# Editing a nanobody against a PH domain-containing protein

The target is a PH domain-containing protein from Caenorhabditis elegans.

Target sequence: MLTFEFNNKESRFADLGEARDWLEKLEEEIALIMGMQEHCSRPTLTPKESAKNKAVVNYSAATLATLQRKKSEFEIFLKNAEDTLATVSSP

Starting nanobody, numbered sequentially along the chain: EVQLVESGGGLVQTGDSLRLSCAASGSTSRIFSMAWFRQAPGKQRELVARVIFRDITDYADFAKVRFTISRDTAKQTVYLQMSSLRPEDTAVYYCAVENLRGEYWGQGTQVTVSS

Folding the sequences together gives this model.
């Protein structure tokens, strides 16, 4: 039975469907954070609102960068896992 | 609004273990980051460990071997298991949470490690 482990065994998947679902949910999370940052880049009425929006962009920036890096790593992991299964099915 | 309740700090000896807990309540939907920071007297606050998204973890170099972050999503609680404690780990440990509305901080729990 094949299992798939990512990120130093912090994420384990029983099959590629579970792995693809994990990636889809990660992409949804990235999109939500990016949408929040885009909203906070809009013009504001007061300096207080501007400072609050800048703080939101600032605290989320490191989290977003980490998620984007992990997404790229996960795409490589997923391609390797897909290639492994294709090799098993080859004549 | 998110409220954070930290527990588990205290006075211990070199080599001991401690487990810190931080329970989040209130508007806890869409929490994308739960983290532990620490601040020793006269030093800047520094990241200890963070869990983001479901299970992606990120550790400071000093914490990679000796500390483990975990979370219980059902309880909206994050834990920091600290092992092989040293006097340089003495600090106030803060829980921090990020969601789509803001960044929230606990009041901190003191960890003191004696020689």
């Amino acid at each position: 039975m094949l299992t798939f482990e990512f990120n130093n065994k912090e994420s384990r998947f029983a099959d590629l469907g579970e792995a693809r679902d994990w990636l889809e949910k990660l992409e949804e999370e990235i999109a939500l954070i990016m949408g929040m940052q885009e909203h906070c880049s809009r013009p504001t009425l007061t300096p207080k609102e501007s400072a609050k929006n800048k703080a939101v962009v600032n605290y989320s920036a490191a989290t977003l960068a980490t998620l984007q890096r992990k997404k790229s790593e996960f795409e490589i992991f997923l391609k390797n896992a897909e290639d492994t299964l294709a090799t098993v099915s080859s004549p | 609004e998110v409220q954070l309740v930290e527990s588990g700090g205290g006075l211990v000896q070199t080599g001991d273990s401690l487990r810190l807990s931080c329970a989040a309540s209130g508007s806890t939907s869409r929490i994308f980051s739960m983290a532990w920071f620490r601040q020793a007297p006269g030093k800047q606050r520094e990241l200890v460990a963070r869990v983001i998204f479901r299970d992606i973890t990120d550790y400071a170099d000093f914490a990679k071997v000796r500390f483990t972050i975990s979370r219980d999503t059902a309880k909206q609680t994050v834990y920091l298991q600290m092992s092989s404690l040293r006097p340089e780990d003495t600090a106030v440990y803060y829980c921090a949470v990020e969601n789509l509305r803001g960044e929230y901080w606990g009041q901190g729990t003191q960890v003191t490690v004696s020689s």

All structures and effects on binding described here are computed, and none has been measured.

## Round 1: D58->E and N99->T

In the starting binder, D58 in CDR2 grazes target T66, and N99 in CDR3 makes a backbone hydrogen bond to target Y59. With both edits, the design is predicted to bind more tightly, and both are carried forward.

E58 lies against target T66, hydrogen bonds to it and forms a salt bridge with target R69, while T99 keeps the backbone bond. The longer reach of glutamate is a plausible explanation, although neither edit is tested alone.

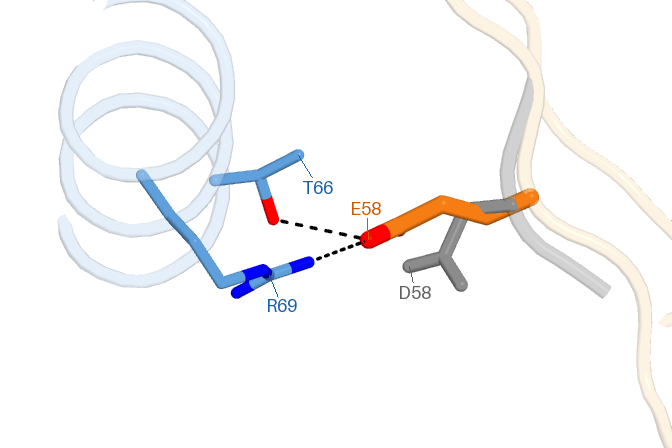
D58->E beside target T66 and R69, with the old side chain in gray, the new one in orange and target residues in blue. In every panel, a dashed line is a polar contact in that particular model; the discussion ignores those that don't recur across predictions.

## Round 2: F53->L

Leucine replaces F53 in CDR2, whose ring rests on W22, K25, L26 and E29 of a target helix. The variant is predicted to bind far more weakly and is discarded.

It cannot be placed reliably on the target, so its contacts are unknown. Leucine is also hydrophobic, but probably lacks the breadth to cover this patch.

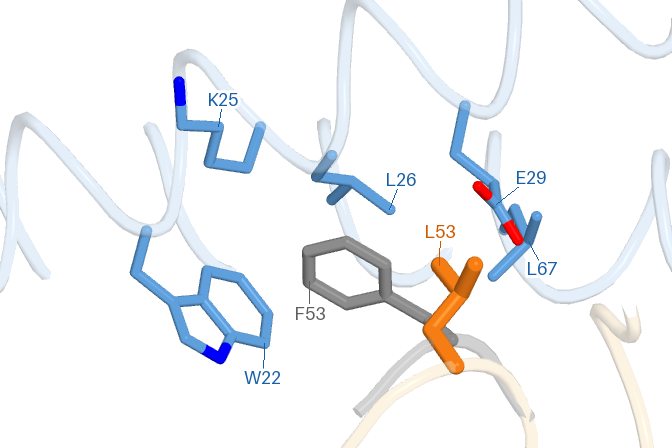
F53->L, laid onto the earlier design's pose, with target W22, K25, L26, E29 and L67.

## Round 3: E98->L

E98 in CDR3, which touches target Y59 and hydrogen bonds to target T63, becomes leucine. This edit is expected to enhance affinity and joins the best design so far.

L98 fits against target Y59, S60 and T63. Binder S33 now hydrogen bonds to T63, framework F37 reaches Y59, and binder F32 trades target M36, S60 and T63 for L32. A nonpolar side chain probably suits this site because burying a carboxylate means stripping away its water.

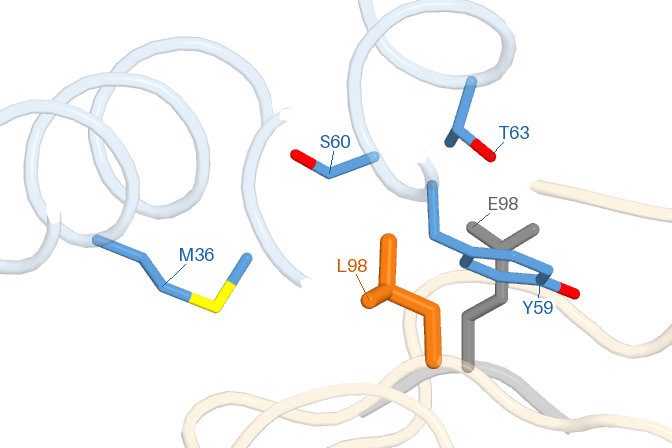
E98->L among target M36, Y59, S60 and T63.

## Round 4: F32->H

Histidine takes the place of F32 in CDR1, which lies across target E29, L32 and I33. The result is far inferior by the score, so phenylalanine stays.

H32 retains these neighbors and adds a hydrogen bond to target E29. The contacts alone do not explain the drop, but a smaller, more polar ring may be a poor partner for leucine and isoleucine.

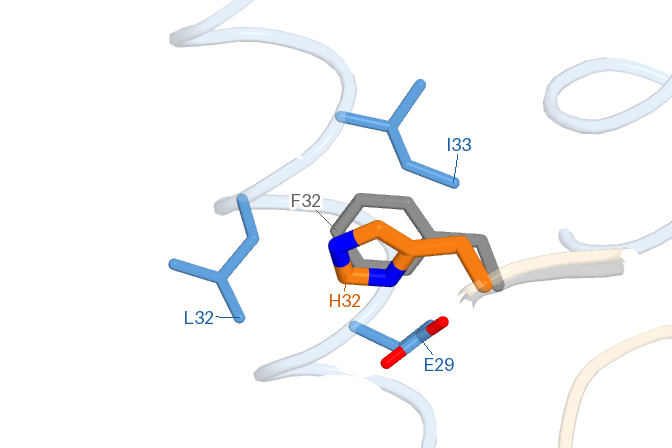
F32->H against target E29, L32 and I33.

## Round 5: T57->D

T57 in CDR2, now only brushing target E10, is changed to aspartate. The edit is predicted to impair binding and is dropped.

D57 forms a salt bridge with target K9, while neighboring binder I56 exchanges target W22 for F6. Losing that W22 contact, or placing a negative charge near target E10, may cost more than the salt bridge returns.

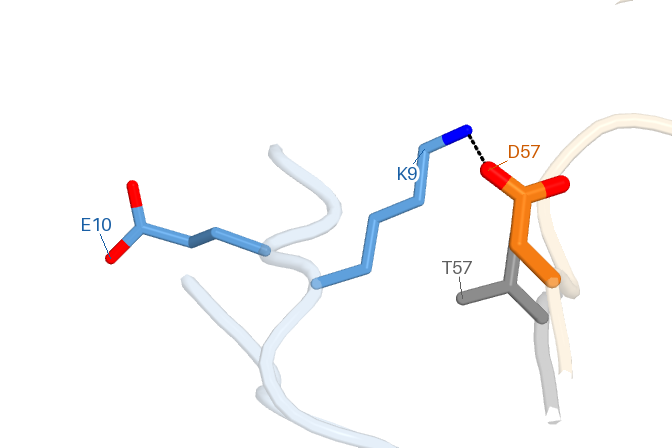
T57->D near target K9 and E10.

## Round 6: R50->Y

Tyrosine is substituted for R50 in CDR2, which has only marginal contact with target A62 and T63. Reduced affinity is expected, and arginine is retained.

Y50 sits against target A62 and T66, hydrogen bonding to the backbone of the former and also to the latter. However, binder E58 loses its bond to T66, and framework W105 leaves target Y59. The ring seems to gain its contacts at the expense of existing ones.

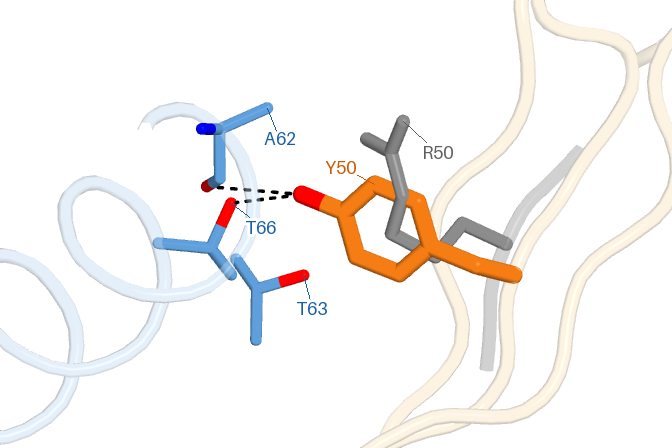
R50->Y beside target A62, T63 and T66.

## Round 7: I56->P and V97->M

These edits replace I56 in CDR2, which contacts target W22 and K70, and V97 in CDR3, which skims target Y59. Together they are predicted to impair binding severely, and neither is kept.

No dependable arrangement of the complex emerges, and this round alone cannot show which edit is responsible.

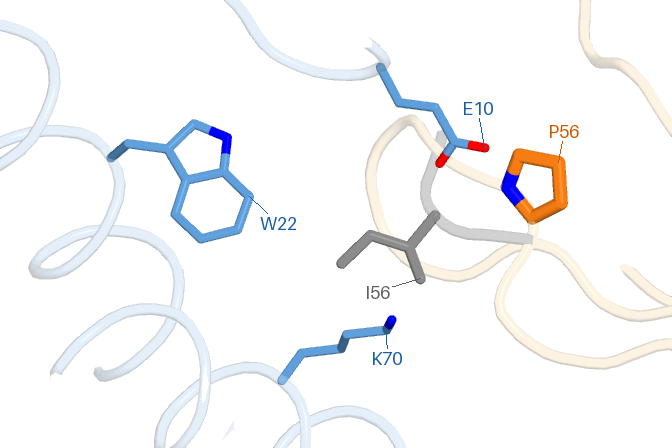
I56->P, laid onto the earlier design's pose, with target E10, W22 and K70.

## Round 8: I56->P

Proline is now introduced alone, again removing the isoleucine that meets target W22 and K70. This variant too is predicted to bind much more weakly and is set aside.

Its placement is again uncertain. Proline is thus sufficient for a large loss, perhaps because it both removes a branched hydrophobic side chain and constrains the CDR2 backbone. The effect of V97->M remains unknown.

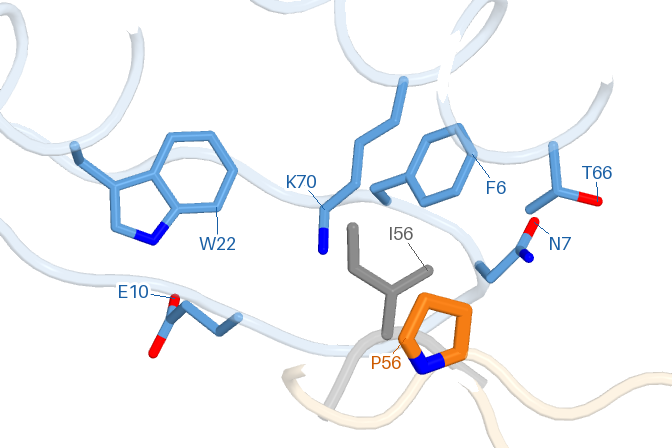
I56->P with target F6, N7, E10, W22, T66 and K70.

## Round 9: E103->L

E103 in CDR3, which leans on target Y59, becomes leucine. The variant is superior by the score and becomes the best design so far.

L103 keeps the same partner. Binder F32 regains target M36, while binder S33 and L98 lose contacts with target T63, and binder L100 with target L32. The benefit probably comes from giving the tyrosine ring a nonpolar neighbor in place of a charged one, as in round 3.

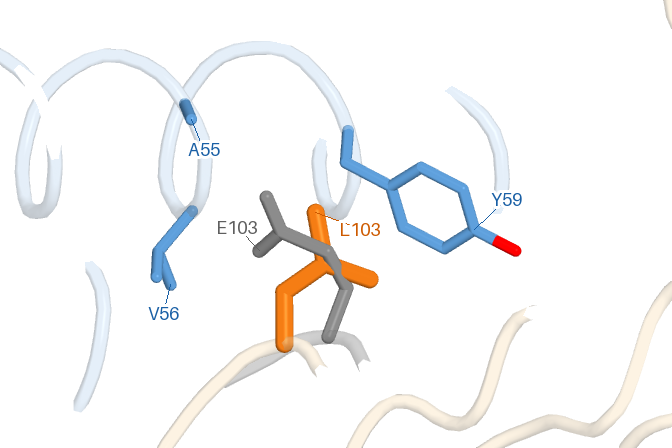
E103->L near target A55, V56 and Y59.

## Round 10: T57->Y

Binder T57, at the fringe of target E10, is replaced by tyrosine. Predicted binding is essentially unchanged, so threonine remains.

Y57 hardly engages E10 either, and a new salt bridge between binder R54 and target D21 brings no evident benefit. This position appears to have room for a ring but little use for one.

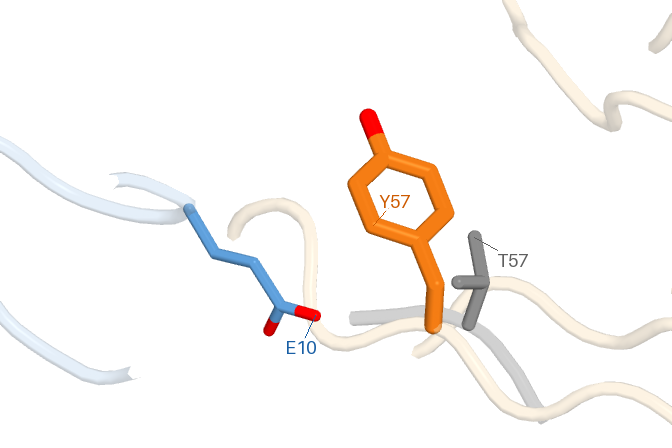
T57->Y beside target E10.

## Round 11: T57->I and L98->I

Isoleucine replaces both binder T57, which grazes target E10, and binder L98, now seated against target M36, Y59 and S60. The pair is expected to reduce affinity sharply and is not adopted.

I57 lightly touches target N7, I98 keeps the leucine's partners, and binder A96 loses target Y59. Branching nearer the backbone at position 98 might disturb the fit around that ring, but the two edits cannot be separated.

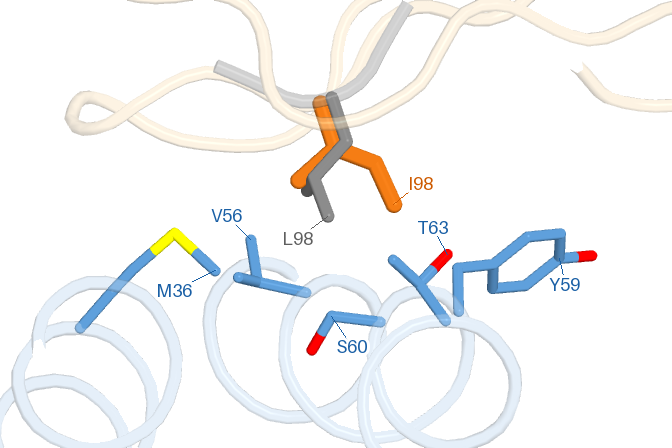
L98->I among target M36, V56, Y59, S60 and T63.

## Round 12: F32->W

Binder F32, which covers target E29, L32, I33 and M36, is enlarged to tryptophan. Much weaker binding is predicted, and the edit is rejected.

W32 touches the same residues, but binder A96 and W105 lose target Y59, which now hydrogen bonds to binder S33 and R50. The extra bulk may shift the binder enough to disrupt the packing around this tyrosine.

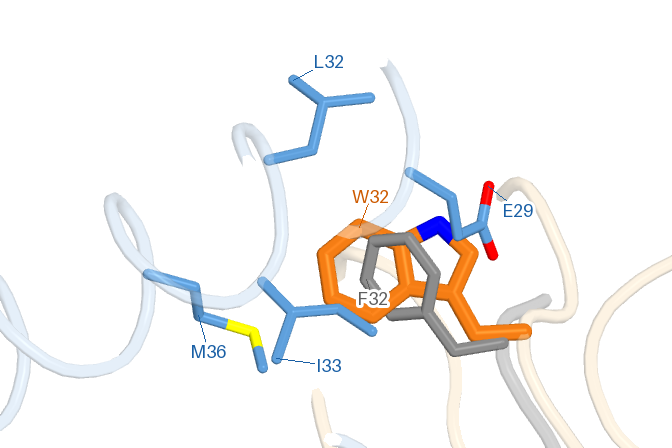
F32->W against target E29, L32, I33 and M36.

## Round 13: I31->L and F32->A

In CDR1, leucine replaces I31, which scarcely reaches target E29, and alanine replaces F32 on the target patch of E29, L32, I33 and M36. By the score the variant is greatly inferior, and it goes no further.

L31 has no consistent target contact, and A32 only brushes E29. Binder E58 loses its salt bridge, and binder A96 and W105 leave target Y59. Uncovering the hydrophobic patch is a likely cause, though I31->L may contribute.

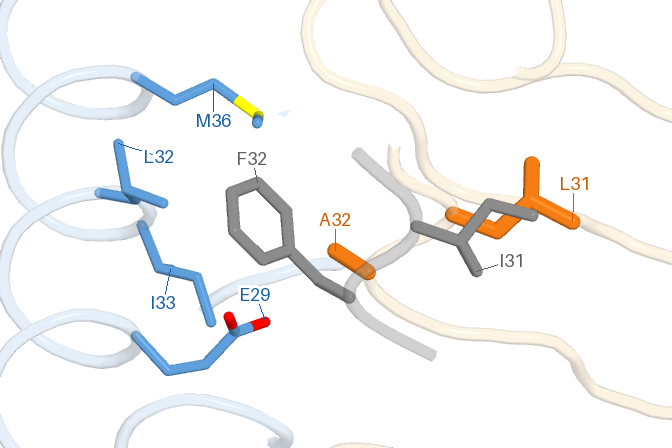
F32->A and I31->L with target E29, L32, I33 and M36.

## Round 14: A96->Q

A96 in CDR3, which abuts target Y59, becomes glutamine. Affinity is expected to stay about the same, and alanine is kept.

Q96 still meets Y59, but binder L98 no longer does. The larger side chain may simply redistribute contact around the ring.

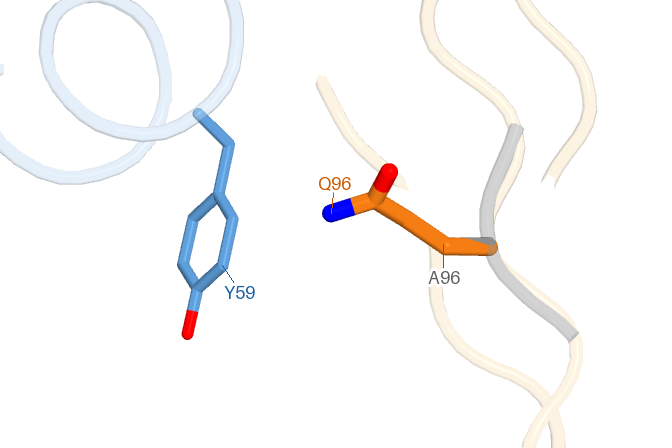
A96->Q beside target Y59.

## Round 15: R30->Q and F53->Y

Glutamine replaces R30 in CDR1, which forms a salt bridge with target E29 and lies along target L32. Tyrosine replaces binder F53 on target W22, K25, L26 and E29. The combination is predicted to bind more weakly and is abandoned.

Q30 loses the salt bridge and only skims its former partners. Y53 preserves the ring's contacts and adds hydrogen bonds to the backbone of target W22 and L26. Either the lost charge pair or the cost of burying a hydroxyl could account for the result.

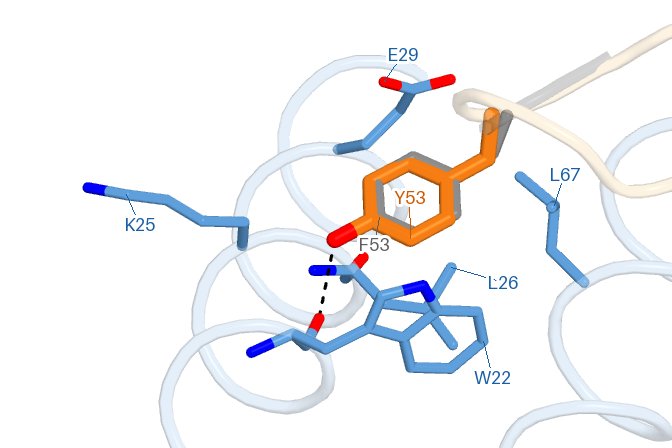
F53->Y among target W22, K25, L26, E29 and L67.

## Round 16: F53->V and T99->G

Binder F53, spanning target W22, K25, L26 and E29, shrinks to valine, and binder T99, in slight contact with target M36, to glycine. A large reduction in affinity is expected, so both edits are dropped.

V53 reaches only target E29 and L67, while G99 remains marginal. Binder F32, E58 and W105 also lose contacts. A need for a ring at position 53 would agree with round 2, although glycine may also loosen CDR3.

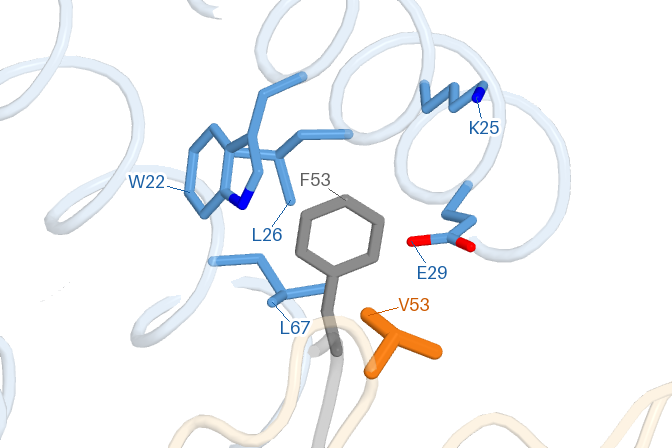
F53->V with target W22, K25, L26, E29 and L67.

## Round 17: R30->Y

Binder R30, which pairs with target E29 and touches target L32, is changed to tyrosine. The two designs are comparable by the score, and arginine stays.

Y30 rests on target E29 and hydrogen bonds to it, which may compensate for losing the salt bridge and the L32 contact.

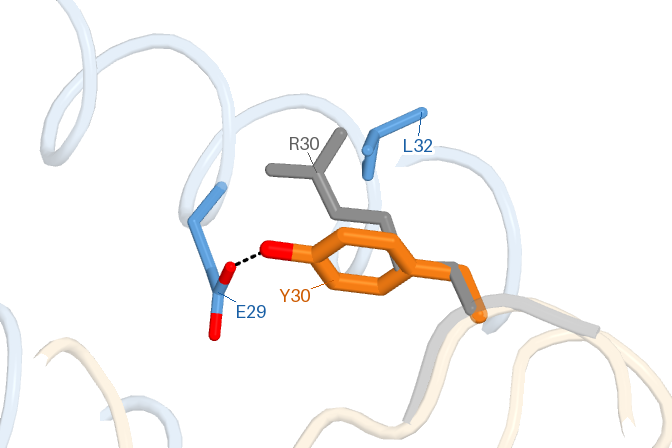
R30->Y near target E29 and L32.

## Round 18: A35->K

Lysine replaces A35 in CDR1, which lies just within reach of target Y59. The edit is predicted to impair binding greatly and is not retained.

K35 presses against Y59 and hydrogen bonds to its backbone, and binder R50 gains contacts with target A62 and T66. These additions probably cannot repay the cost of fitting a long, charged side chain into largely nonpolar surroundings.

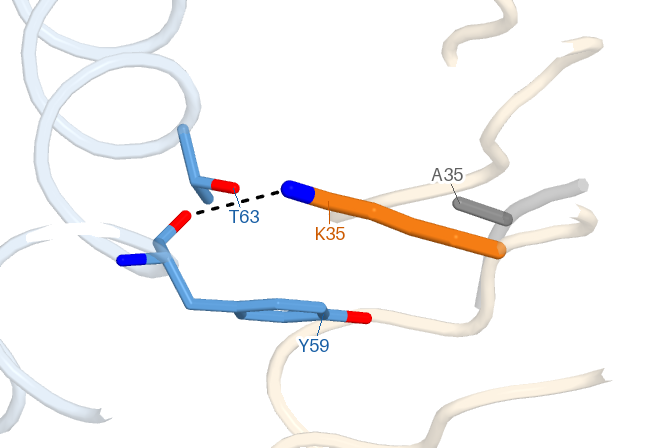
A35->K beside target Y59 and T63.

## The final design: D58->E, E98->L, N99->T and E103->L

The best design overall is the one from round 9, which is predicted to bind far more tightly than the starting nanobody and has a confidently modelled interface.

Final sequence: EVQLVESGGGLVQTGDSLRLSCAASGSTSRIFSMAWFRQAPGKQRELVARVIFRDITEYADFAKVRFTISRDTAKQTVYLQMSSLRPEDTAVYYCAVLTLRGLYWGQGTQVTVSS

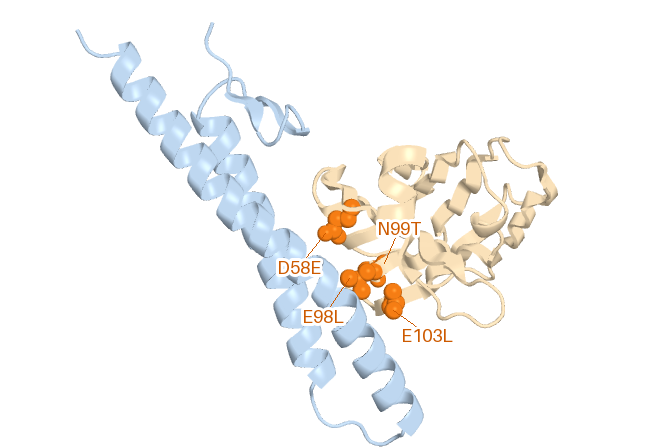
The final complex, with the target in pale blue, the binder in pale orange and the side chains that differ from the start as orange spheres.

## What this target wants from a binder

The predictions favor a nonpolar enclosure for target Y59, built from binder F37, A96, L98, L103 and W105. Leucine is preferred to glutamate at both 98 and 103. They also favor two phenylalanines on the binder: F32 over target E29, L32, I33 and M36, and F53 over target W22, K25, L26 and E29. Binder I52 and I56 extend the hydrophobic contact, the first to target T66 and L67 and the second to target W22 and K70.

Polar contacts complete the modelled interface. Binder E58, introduced together with T99, reaches target T66 and R69, and either arginine or tyrosine at binder position 30 can engage target E29. Tyrosine at 57 and glutamine at 96 are tolerated without gain.

The predictions argue against histidine or tryptophan at binder position 32, leucine at 53, proline at 56, aspartate at 57, tyrosine at 50 and lysine at 35. Several of these add a hydrogen bond or salt bridge and are still predicted to weaken binding, so a new polar contact appears worthwhile only when it preserves the existing hydrophobic fit.